Editing a nanobody against a DUF2200 protein

The target is a DUF2200 domain-containing protein from Lactobacillales.

Target sequence: MKEEVDEIICWLTGYSQTELEYQLQKQVTFEQFFAEAPVPNPSRSLITGVVCGVRVEDIEDNLMKEIRYLDKMIDELAKGKKMEKILRS

Starting nanobody, numbered sequentially rather than by an antibody scheme: QVQLQESGGGLVQAGGSLRLSCKASGILFILNDMTWYRQAPGKERELVALIDLLRKIKTVDSVKGRFTISRDNVQNTVYLEMNNLKPEDTAVYYCNARFTYFGKDYWGQGTQVTVSS

Structure prediction before any mutation:
């Protein structure tokens, strides 16, 4: 479960496991967390659908969109979606 | 600076309803487990309901079916919908955020809920 959450975050941001743990230990804001992402995954634009009443592909604010990508992927994990379907290719 | 601010408490008659809110700032909210605790006078603080980062819910038996926890990860807010309130629900209700990666807890200041008969 934690391992799968880590995998989602690393896929989305390009952080290595060590870089992820470092960023999380610093207790950075979401703004800093996504701004320092080394290789944002271009396939994240394939993430569509609704989470918390908001359609992800319709969000214009870049930071809010990144937060909602992560939120959508965690929601899919919680609903039992297989990792190969969550991590778009 | 981490801040958790509870709101929505107050005085209500038995059988009534309240909705508590806890707005968080200064944390990676999505990566925190969120819990409501309560503490009645002279009693130990007790867990009421928990919603983890995967949206799995735990609710204590004494409030099951009456209280519902939920979260909004964009608004950084956790809610407690309290229905069919009883005098024994009278307590200060505290919001807690537990950062799953390092086991660090953050606490709000609490909001008073008073249920009169």
């Amino acid at each position: 479960m934690k391992e799968e959450v880590d995998e989602i975050i690393c896929w989305l941001t390009g952080y290595s496991q060590t870089e992820l743990e470092y960023q999380l230990q610093k207790q950075v804001t979401f703004e800093q967390f996504f701004a320092e992402a080394p290789v944002p995954n271009p396939s994240r634009s394939l993430i569509t659908g609704v989470v918390c009443g908001v359609r992800v592909e319709d969000i214009e604010d870049n930071l809010m969109k990144e937060i909602r990508y992560l939120d959508k992927m965690i929601d899919e994990l919680a609903k039992g979606k297989k990792m190969e379907k969550i991590l778009r290719s | 600076q981490v801040q958790l601010q509870e709101s929505g408490g107050g005085l209500v008659q038995a059988g009534g309803s309240l909705r508590l809110s806890c707005k968080a700032s200064g944390i990676l909210f999505i990566l925190n487990d969120m819990t409501w605790y309560r503490q009645a006078p002279g009693k130990e603080r007790e867990l009421v309901a928990l919603i983890d980062l995967l949206r799995k819910i735990k609710t204590v038996d004494s409030v099951k079916g009456r209280f519902t926890i939920s979260r909004d990860n964009v608004q950084n807010t956790v809610y407690l919908e309290m229905n069919n309130l009883k005098p024994e629900d009278t307590a200060v209700y505290y919001c807690n955020a537990r950062f799953t990666y390092f086991g660090k807890d953050y606490w709000g200041q609490g909001t008073q809920v008073t249920v009169s008969s």

Every structure and outcome here is a computer prediction, and nothing has been measured in a lab.

Step 1. What happens with Leu28→Trp, in the binder's CDR1 loop?

Result: The design is more likely to bind, by the model, and becomes the parent for the next edits. Leucine touches the target's Phe30, whereas tryptophan also reaches Leu24 and Phe33 and hydrogen bonds to the backbone of the target's Val28. The indole probably suits this hydrophobic patch because it offers both a broad face and an NH donor, which leucine's side chain lacks.

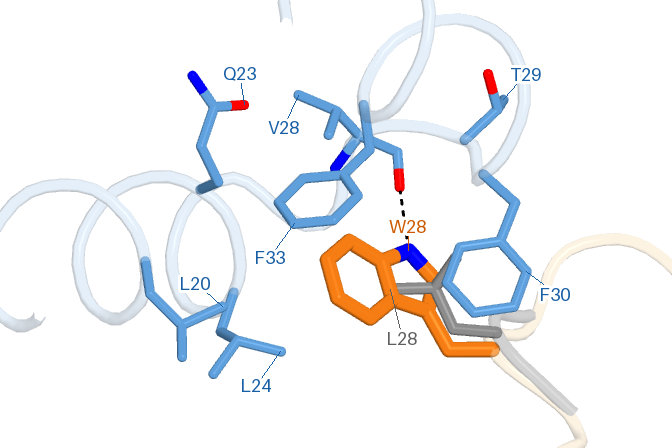
Leu28→Trp, with the old side chain in gray, the new one in orange, and target residues including Leu24, Val28, Phe30 and Phe33 in blue. Dashes in these pictures mark polar contacts in a single prediction; the description keeps to bonds found in a majority of the models.

Step 2. How does Ile30→Arg + Tyr101→Arg + Phe102→Tyr fare, across CDR1 and CDR3?

Result: It is expected to be a weaker binder, so the parent stays. Arg30 forms a salt bridge with the target's Asp75 but gives up isoleucine's contacts with Phe30, Leu70 and Asp71. Arg101 pairs with the target's Asp6 but loses tyrosine's packing against Lys2 and Leu24, while Tyr102 adds the target's Glu21. The binder shifts, and its Arg55 and Asn73 lose their polar bonds to the target's Asp71. The new charge pairs seem not to repay these losses.

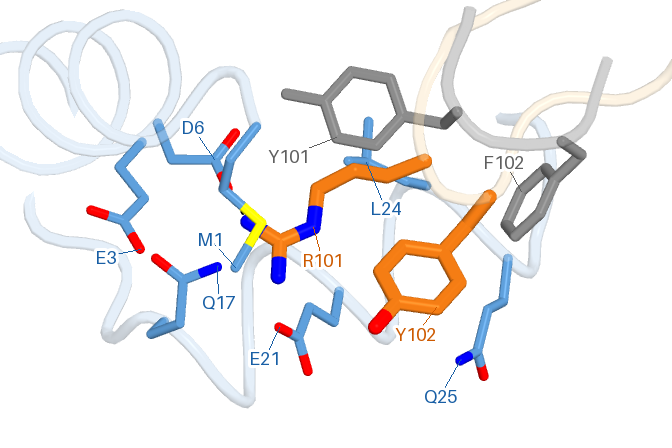
Tyr101→Arg + Phe102→Tyr beside the target's Asp6, Glu21, Leu24 and Gln25.

Step 3. What does an added hydroxyl do in CDR3, with Phe99→Tyr?

Result: By the model, binding is less likely, and the edit is dropped. Phenylalanine rests against the target's Leu24, which tyrosine only grazes. A polar tip on this large ring may be awkward to accommodate, and a new salt bridge from the binder's Asp72 to the target's Arg68 does not compensate.

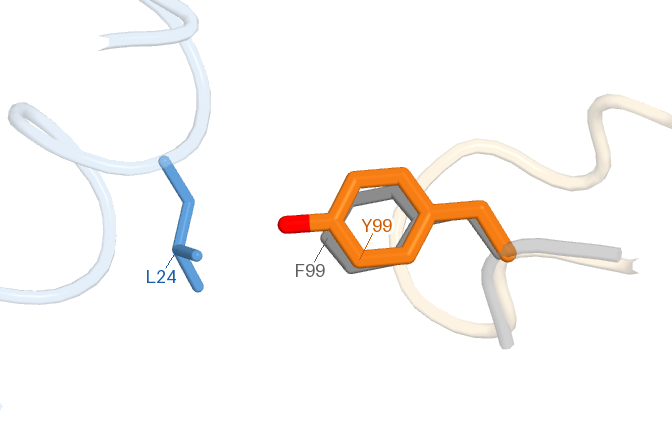
Phe99→Tyr next to the target's Leu24.

Step 4. What about Trp28→Leu + Leu53→Phe, taking a ring out of CDR1 and putting one into CDR2?

Result: A weaker binder is expected, and the parent is kept. Leu28 still meets the target's Phe30 and Phe33 but loses Leu24 and the backbone hydrogen bond. Phe53 settles against the target's Val5, which leucine only brushes. The contacts point toward position 28, though this pair alone cannot separate the effects.

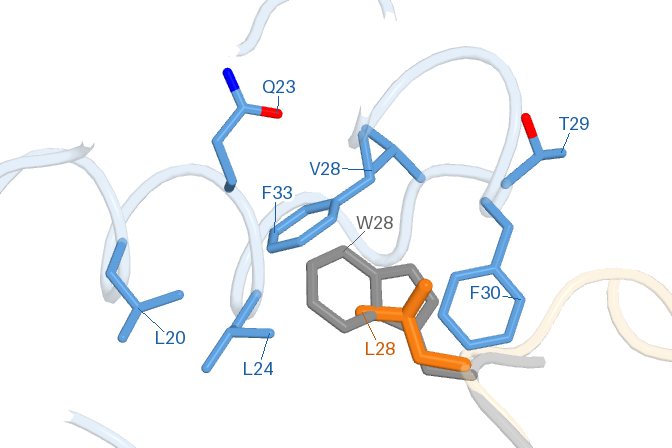
Trp28→Leu among the target's Leu24, Val28, Phe30 and Phe33.

Step 5. And what does Leu53→Phe do by itself?

Result: The model finds it about as likely to bind as the parent, which stays. Phe53 again makes firmer contact with the target's Val5, while the binder's Leu31 loses the target's Ile9, perhaps an even trade. This places the loss in step 4 on the removal of Trp28.

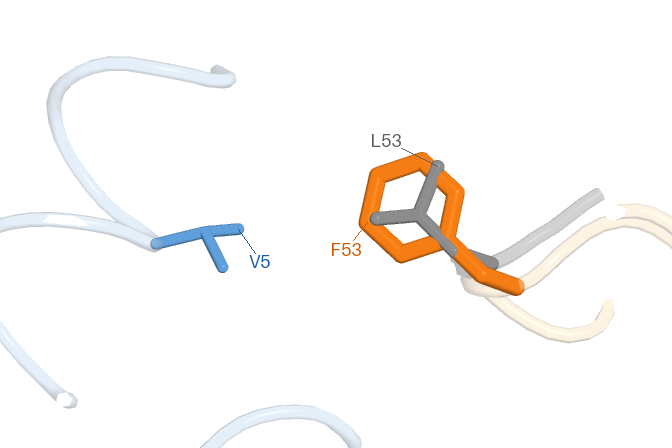
Leu53→Phe beside the target's Val5.

Step 6. What follows when Phe99→Ser puts a small polar residue in CDR3?

Result: Predicted binding is essentially unchanged, and the parent keeps Phe99. Serine loses the ring's contact with the target's Leu24 and finds no lasting replacement, while the binder's Phe102 moves from the target's Gln25 to Gln27. The ring at 99 looks dispensable, so tyrosine's cost in step 3 probably involves more than a loosened contact.

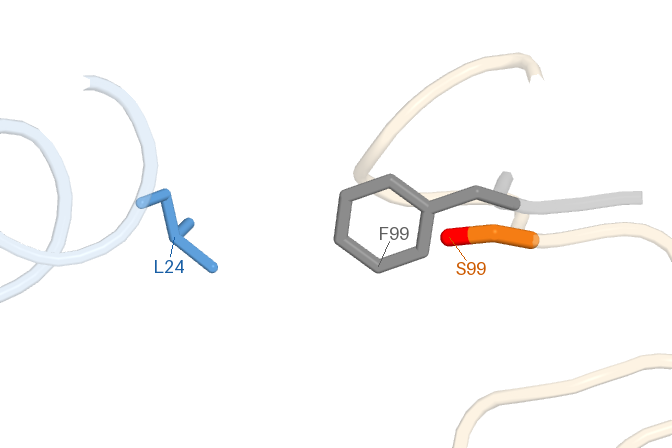
Phe99→Ser with the target's Leu24.

Step 7. How does CDR1 respond to Trp28→Leu + Asn32→Tyr + Met34→Val?

Result: This variant is less likely to bind, by the model, and is set aside. The binder moves, taking residue 28 from the target's aromatic patch to Cys52 and Arg68, and the binder's Ile30 loses the target's Phe30, Leu70 and Ile74. Tyr32 only skims the target's Phe30, where asparagine has no stable contact, and neither residue at 34 engages the target. Losing Trp28 plausibly contributes, but the other edits may too.

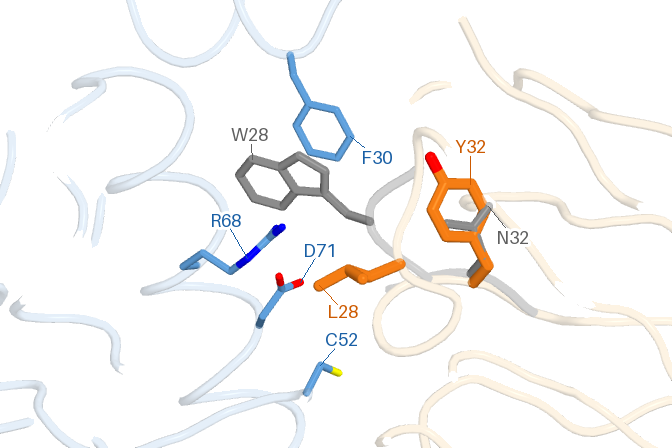
Trp28→Leu + Asn32→Tyr near the target's Phe30, Cys52 and Arg68, with the old binder laid onto the new pose.

Step 8. What comes of Trp28→Leu + Leu31→Tyr + Tyr101→Gly, in CDR1 and CDR3?

Result: The expected binding is weaker, so the parent stands. Where Leu31 touches only the target's Ile9, Tyr31 adds Lys2, Val5 and Leu24 and hydrogen bonds to Asp6, taking over much of Tyr101's role. Gly101 hardly reaches the target, however, and Leu28 lacks tryptophan's backbone hydrogen bond. One well-placed ring apparently cannot make up for both removals.

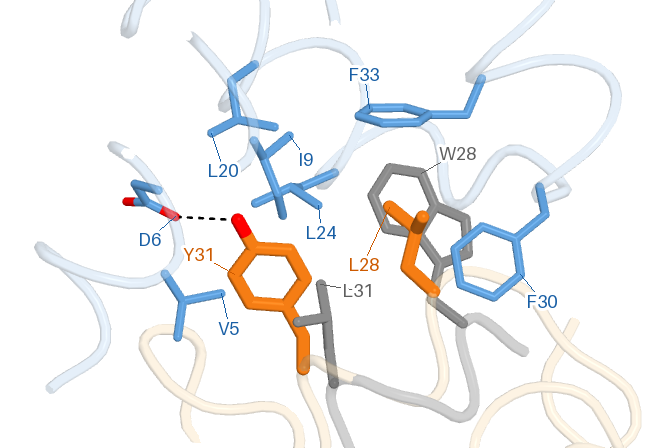
Trp28→Leu + Leu31→Tyr with the target's Val5, Asp6, Ile9, Leu24 and Phe30.

Step 9. Where does Leu53→Phe + Thr100→Ser + Phe102→Trp lead, in CDR2 and CDR3?

Result: It is expected to be a stronger binder, and all three edits pass into the parent. Phe53 lies against the target's Val5 and Ile74, both scarcely reached by leucine. Trp102 exchanges phenylalanine's packing on the target's Leu24 and Gln25 for contact with Gln27 and a hydrogen bond to the Leu24 backbone. Residue 100 makes no lasting contact in either form. Since Phe53 alone is neutral, Trp102 is a plausible contributor, though it is not tested separately.

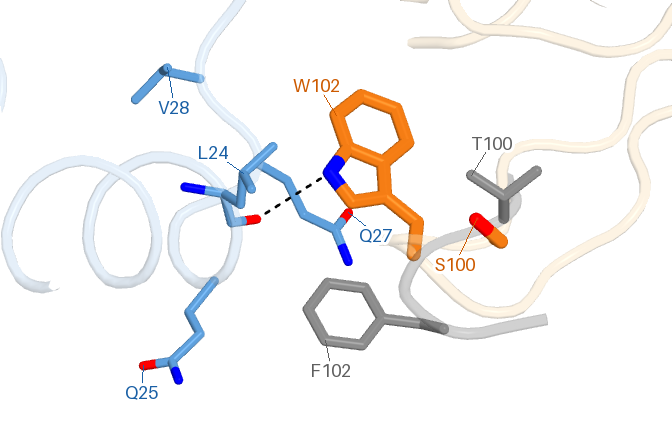
Phe102→Trp + Thr100→Ser near the target's Leu24, Gln25 and Gln27.

Step 10. What is the effect of Ile30→Pro + Leu31→Phe + Phe53→Leu, in CDR1 and CDR2?

Result: The model makes binding less likely, and none of the edits is kept. Phe31 extends leucine's contact with the target's Ile74 to Val5, Ile9 and Leu70. But Pro30 leaves the target's Phe30 and Leu70 for Cys52, and Leu53 nearly loses touch. As the binder shifts, Trp28 loses the target's Leu24, Phe30 and Val28. Proline's restricted backbone may be reshaping the loop.

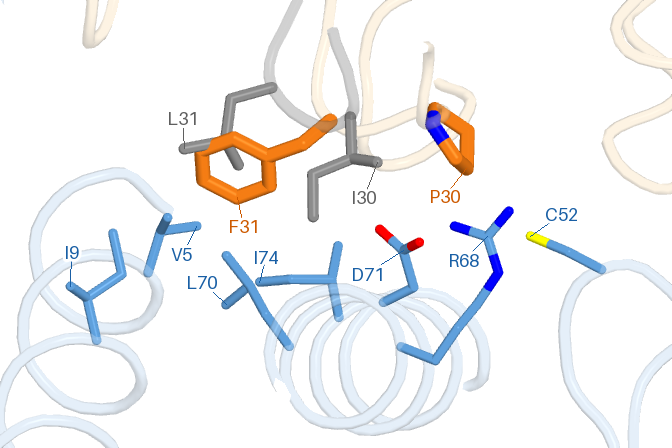
Ile30→Pro + Leu31→Phe among the target's Val5, Ile9, Cys52, Leu70 and Ile74.

Step 11. How about Trp28→Leu + Arg98→Lys + Trp102→Phe, in CDR1 and CDR3?

Result: A much weaker binder is expected, and the parent remains. Leu28 holds only the target's Phe30, and Phe102 returns to the target's Leu24 and Gln25. Neither arginine nor lysine at 98 has a regular partner on the target. Both indole hydrogen bonds to the target's backbone disappear, which, along with the smaller packing surface, may explain the drop.

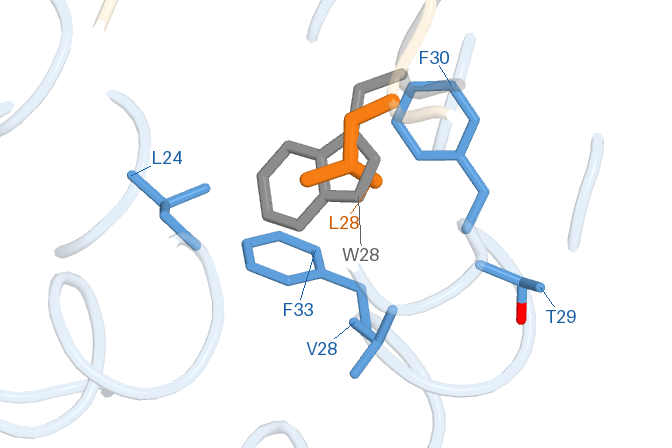
Trp28→Leu beside the target's Leu24, Val28, Phe30 and Phe33.

Step 12. What happens with Leu31→Ile + Phe53→Leu + Leu54→Gly, in CDR1 and CDR2?

Result: The design is far less likely to bind, by the model, and is discarded. It cannot be placed reliably on the target, so there are no new contacts to read. In the parent, Leu31 and Phe53 both meet the target's Ile74, Phe53 also meets Val5, and Leu54 covers the target's Met1 and Ala78. Trimming this hydrophobic cluster may remove too much support.

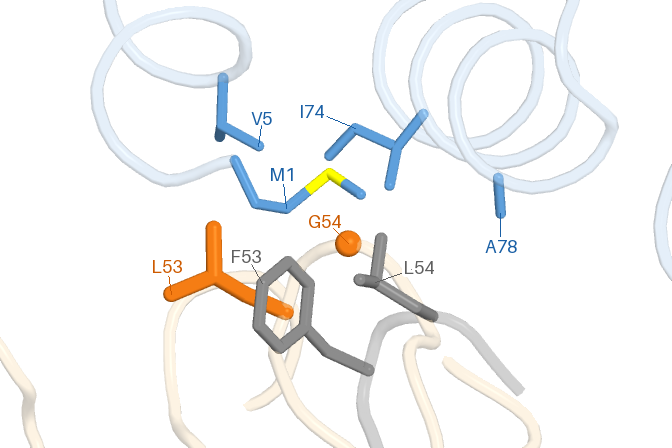
Phe53→Leu + Leu54→Gly with the target's Met1, Val5, Ile74 and Ala78.

Step 13. What of Leu54→Tyr + Phe99→Val, enlarging a CDR2 side chain and shrinking one in CDR3?

Result: Binding is expected to be much weaker, leaving the parent in place. Tyr54 keeps leucine's contacts with the target's Met1 and Ala78 and adds Leu77. Val99 loses the target's Leu24, but so does serine in step 6, without harm. The contacts do not explain this result, and either edit could be responsible.

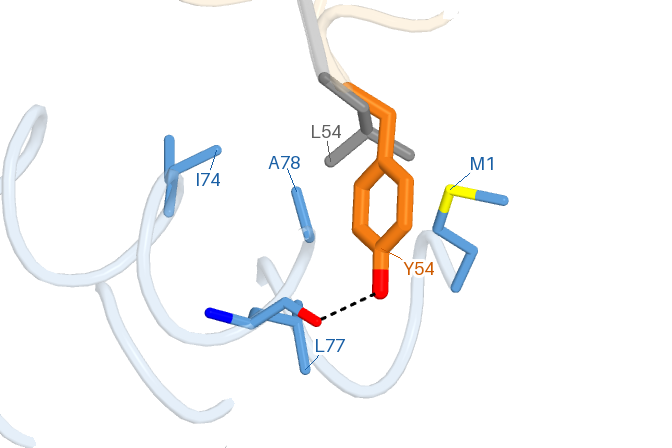
Leu54→Tyr near the target's Met1, Leu77 and Ala78.

Step 14. What do glycines in CDR1 and CDR3 bring, with Ile30→Gly + Phe99→Gly?

Result: By the model, this design is more likely to bind, and it becomes the parent. Gly30 gives up isoleucine's packing on the target's Phe30, Leu70 and Asp71, only brushing Asp71 and Ile74, and Gly99 lets go of the target's Leu24. The binder resettles, with Trp28 leaving the target's Leu24, Val28 and Phe33 for Phe34, Ile67 and Leu70. Less bulk and a freer backbone may let the large rings fit better, though neither glycine can be credited alone.

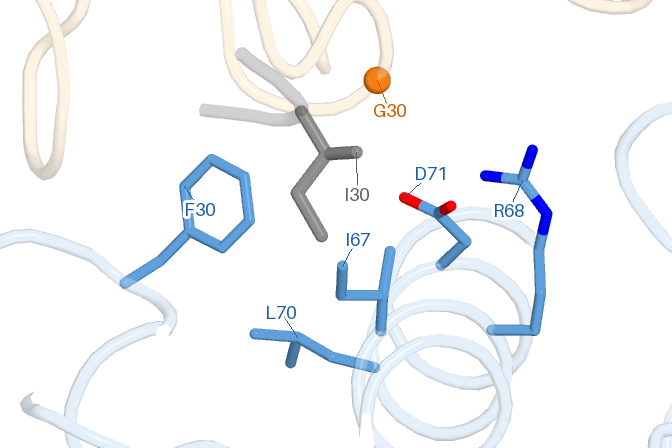
Ile30→Gly beside the target's Phe30, Ile67, Leu70 and Asp71.

Step 15. How does Tyr101→Gln fare, replacing a CDR3 phenol with an amide?

Result: Binding becomes far less likely in the model, so Tyr101 stays. In the parent, this tyrosine lies across the target's Val5, Asp6, Ile9 and Leu24 and hydrogen bonds to Asp6. With glutamine, no dependable arrangement of the complex emerges. An amide can also form hydrogen bonds, which suggests that the ring's surface and reach matter here.

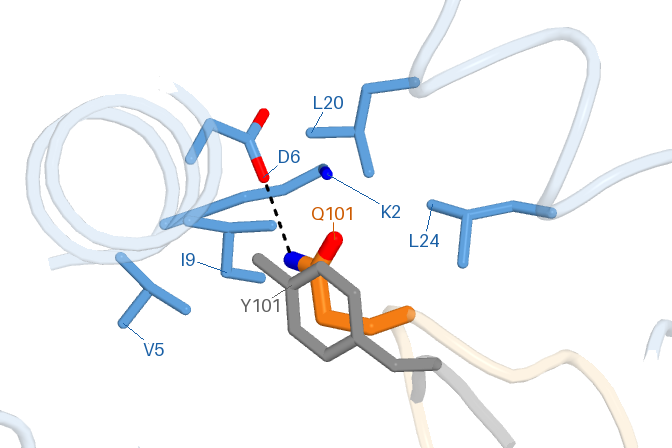
Tyr101→Gln among the target's Lys2, Val5, Asp6, Ile9 and Leu24.

Step 16. What does Leu31→Phe do on its own in CDR1?

Result: A stronger binder is expected, and the edit joins the parent. Leucine only grazes the target's Leu70 and Ile74, while phenylalanine packs against both and reaches Val5 and Ile9. The larger ring probably fills hydrophobic space between these helices. The same edit belongs to the losing set in step 10, a reminder that its companions or a different parent can mask a useful change.

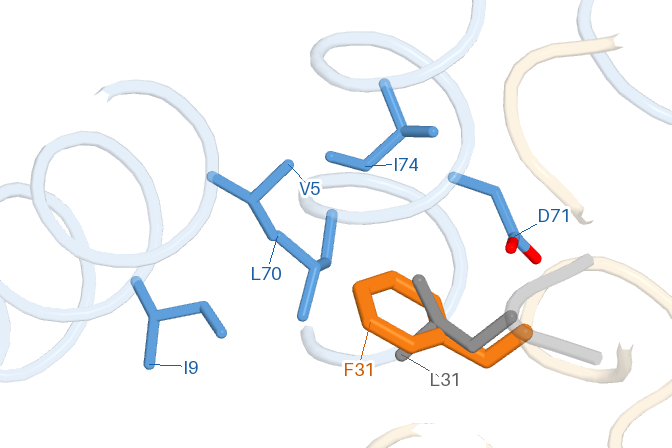
Leu31→Phe with the target's Val5, Ile9, Leu70 and Ile74.

Step 17. What happens when Trp28→Leu + Phe31→Leu restores two starting residues in CDR1?

Result: The variant is far less likely to bind, by the model, and the parent is retained. In the parent, Trp28 contacts the target's Phe30, Phe34, Ile67 and Leu70 and hydrogen bonds to Asp71, with Phe31 covering the adjoining patch. The leucine version has no reliable placement. It differs from the step 14 design only at position 28, so tryptophan appears important in this pose too.

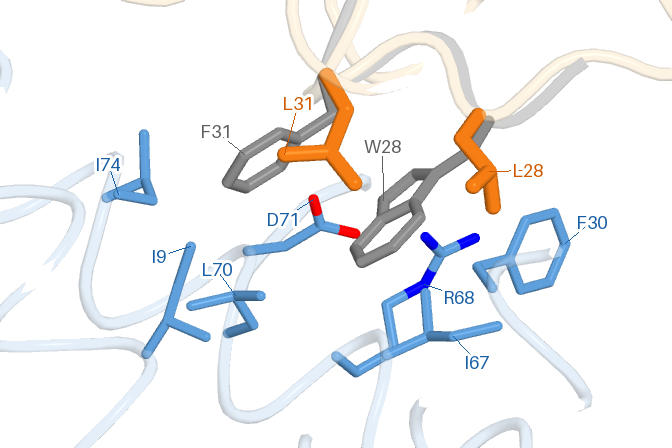
Trp28→Leu + Phe31→Leu near the target's Ile9, Phe30, Ile67 and Leu70, with the variant laid onto the earlier design's pose.

The best design overall comes from step 16 and is expected to be a much stronger binder than the start, with a confidently predicted interface. It carries Leu28→Trp + Ile30→Gly + Leu31→Phe + Leu53→Phe + Phe99→Gly + Thr100→Ser + Phe102→Trp.

Final sequence: QVQLQESGGGLVQAGGSLRLSCKASGIWFGFNDMTWYRQAPGKERELVALIDFLRKIKTVDSVKGRFTISRDNVQNTVYLEMNNLKPEDTAVYYCNARGSYWGKDYWGQGTQVTVSS

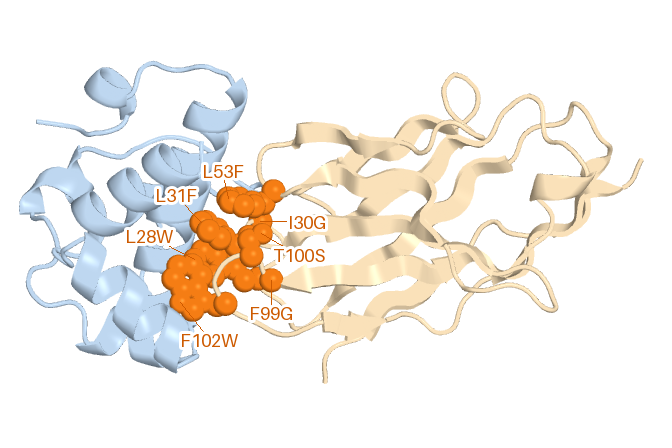
The whole final complex, with the target in pale blue, the binder in pale orange, and side chains that differ from the start as orange spheres.

So what does this target want from a binder? The predictions favor aromatic side chains spread over its hydrophobic helical surface. The clearest cases are tryptophan at binder position 28, against the target's Phe30, Phe34, Ile67 and Leu70; phenylalanine at 31, spanning the target's Val5, Ile9, Leu70 and Ile74; and tyrosine at 101, combining packing with hydrogen bonds to the target's Lys2 and Asp6.

The evidence is less direct for the binder's Trp102, which ends up on the target's Leu24, Phe30, Phe33 and Leu70, and for its hydrophobic Phe53 and Leu54, which together cover the target's Val5, Ile74 and Leu77. The binder's Arg55, never edited, adds a salt bridge to the target's Asp75. Glycines at binder positions 30 and 99 are favored as a pair, despite making little contact.

The predictions argue against leucine at 28, glutamine at 101 and tyrosine at 99. They also disfavor combinations that trade packing for arginine salt bridges, put proline at 30, or replace Leu54 with glycine or tyrosine, although those edits are never tested alone.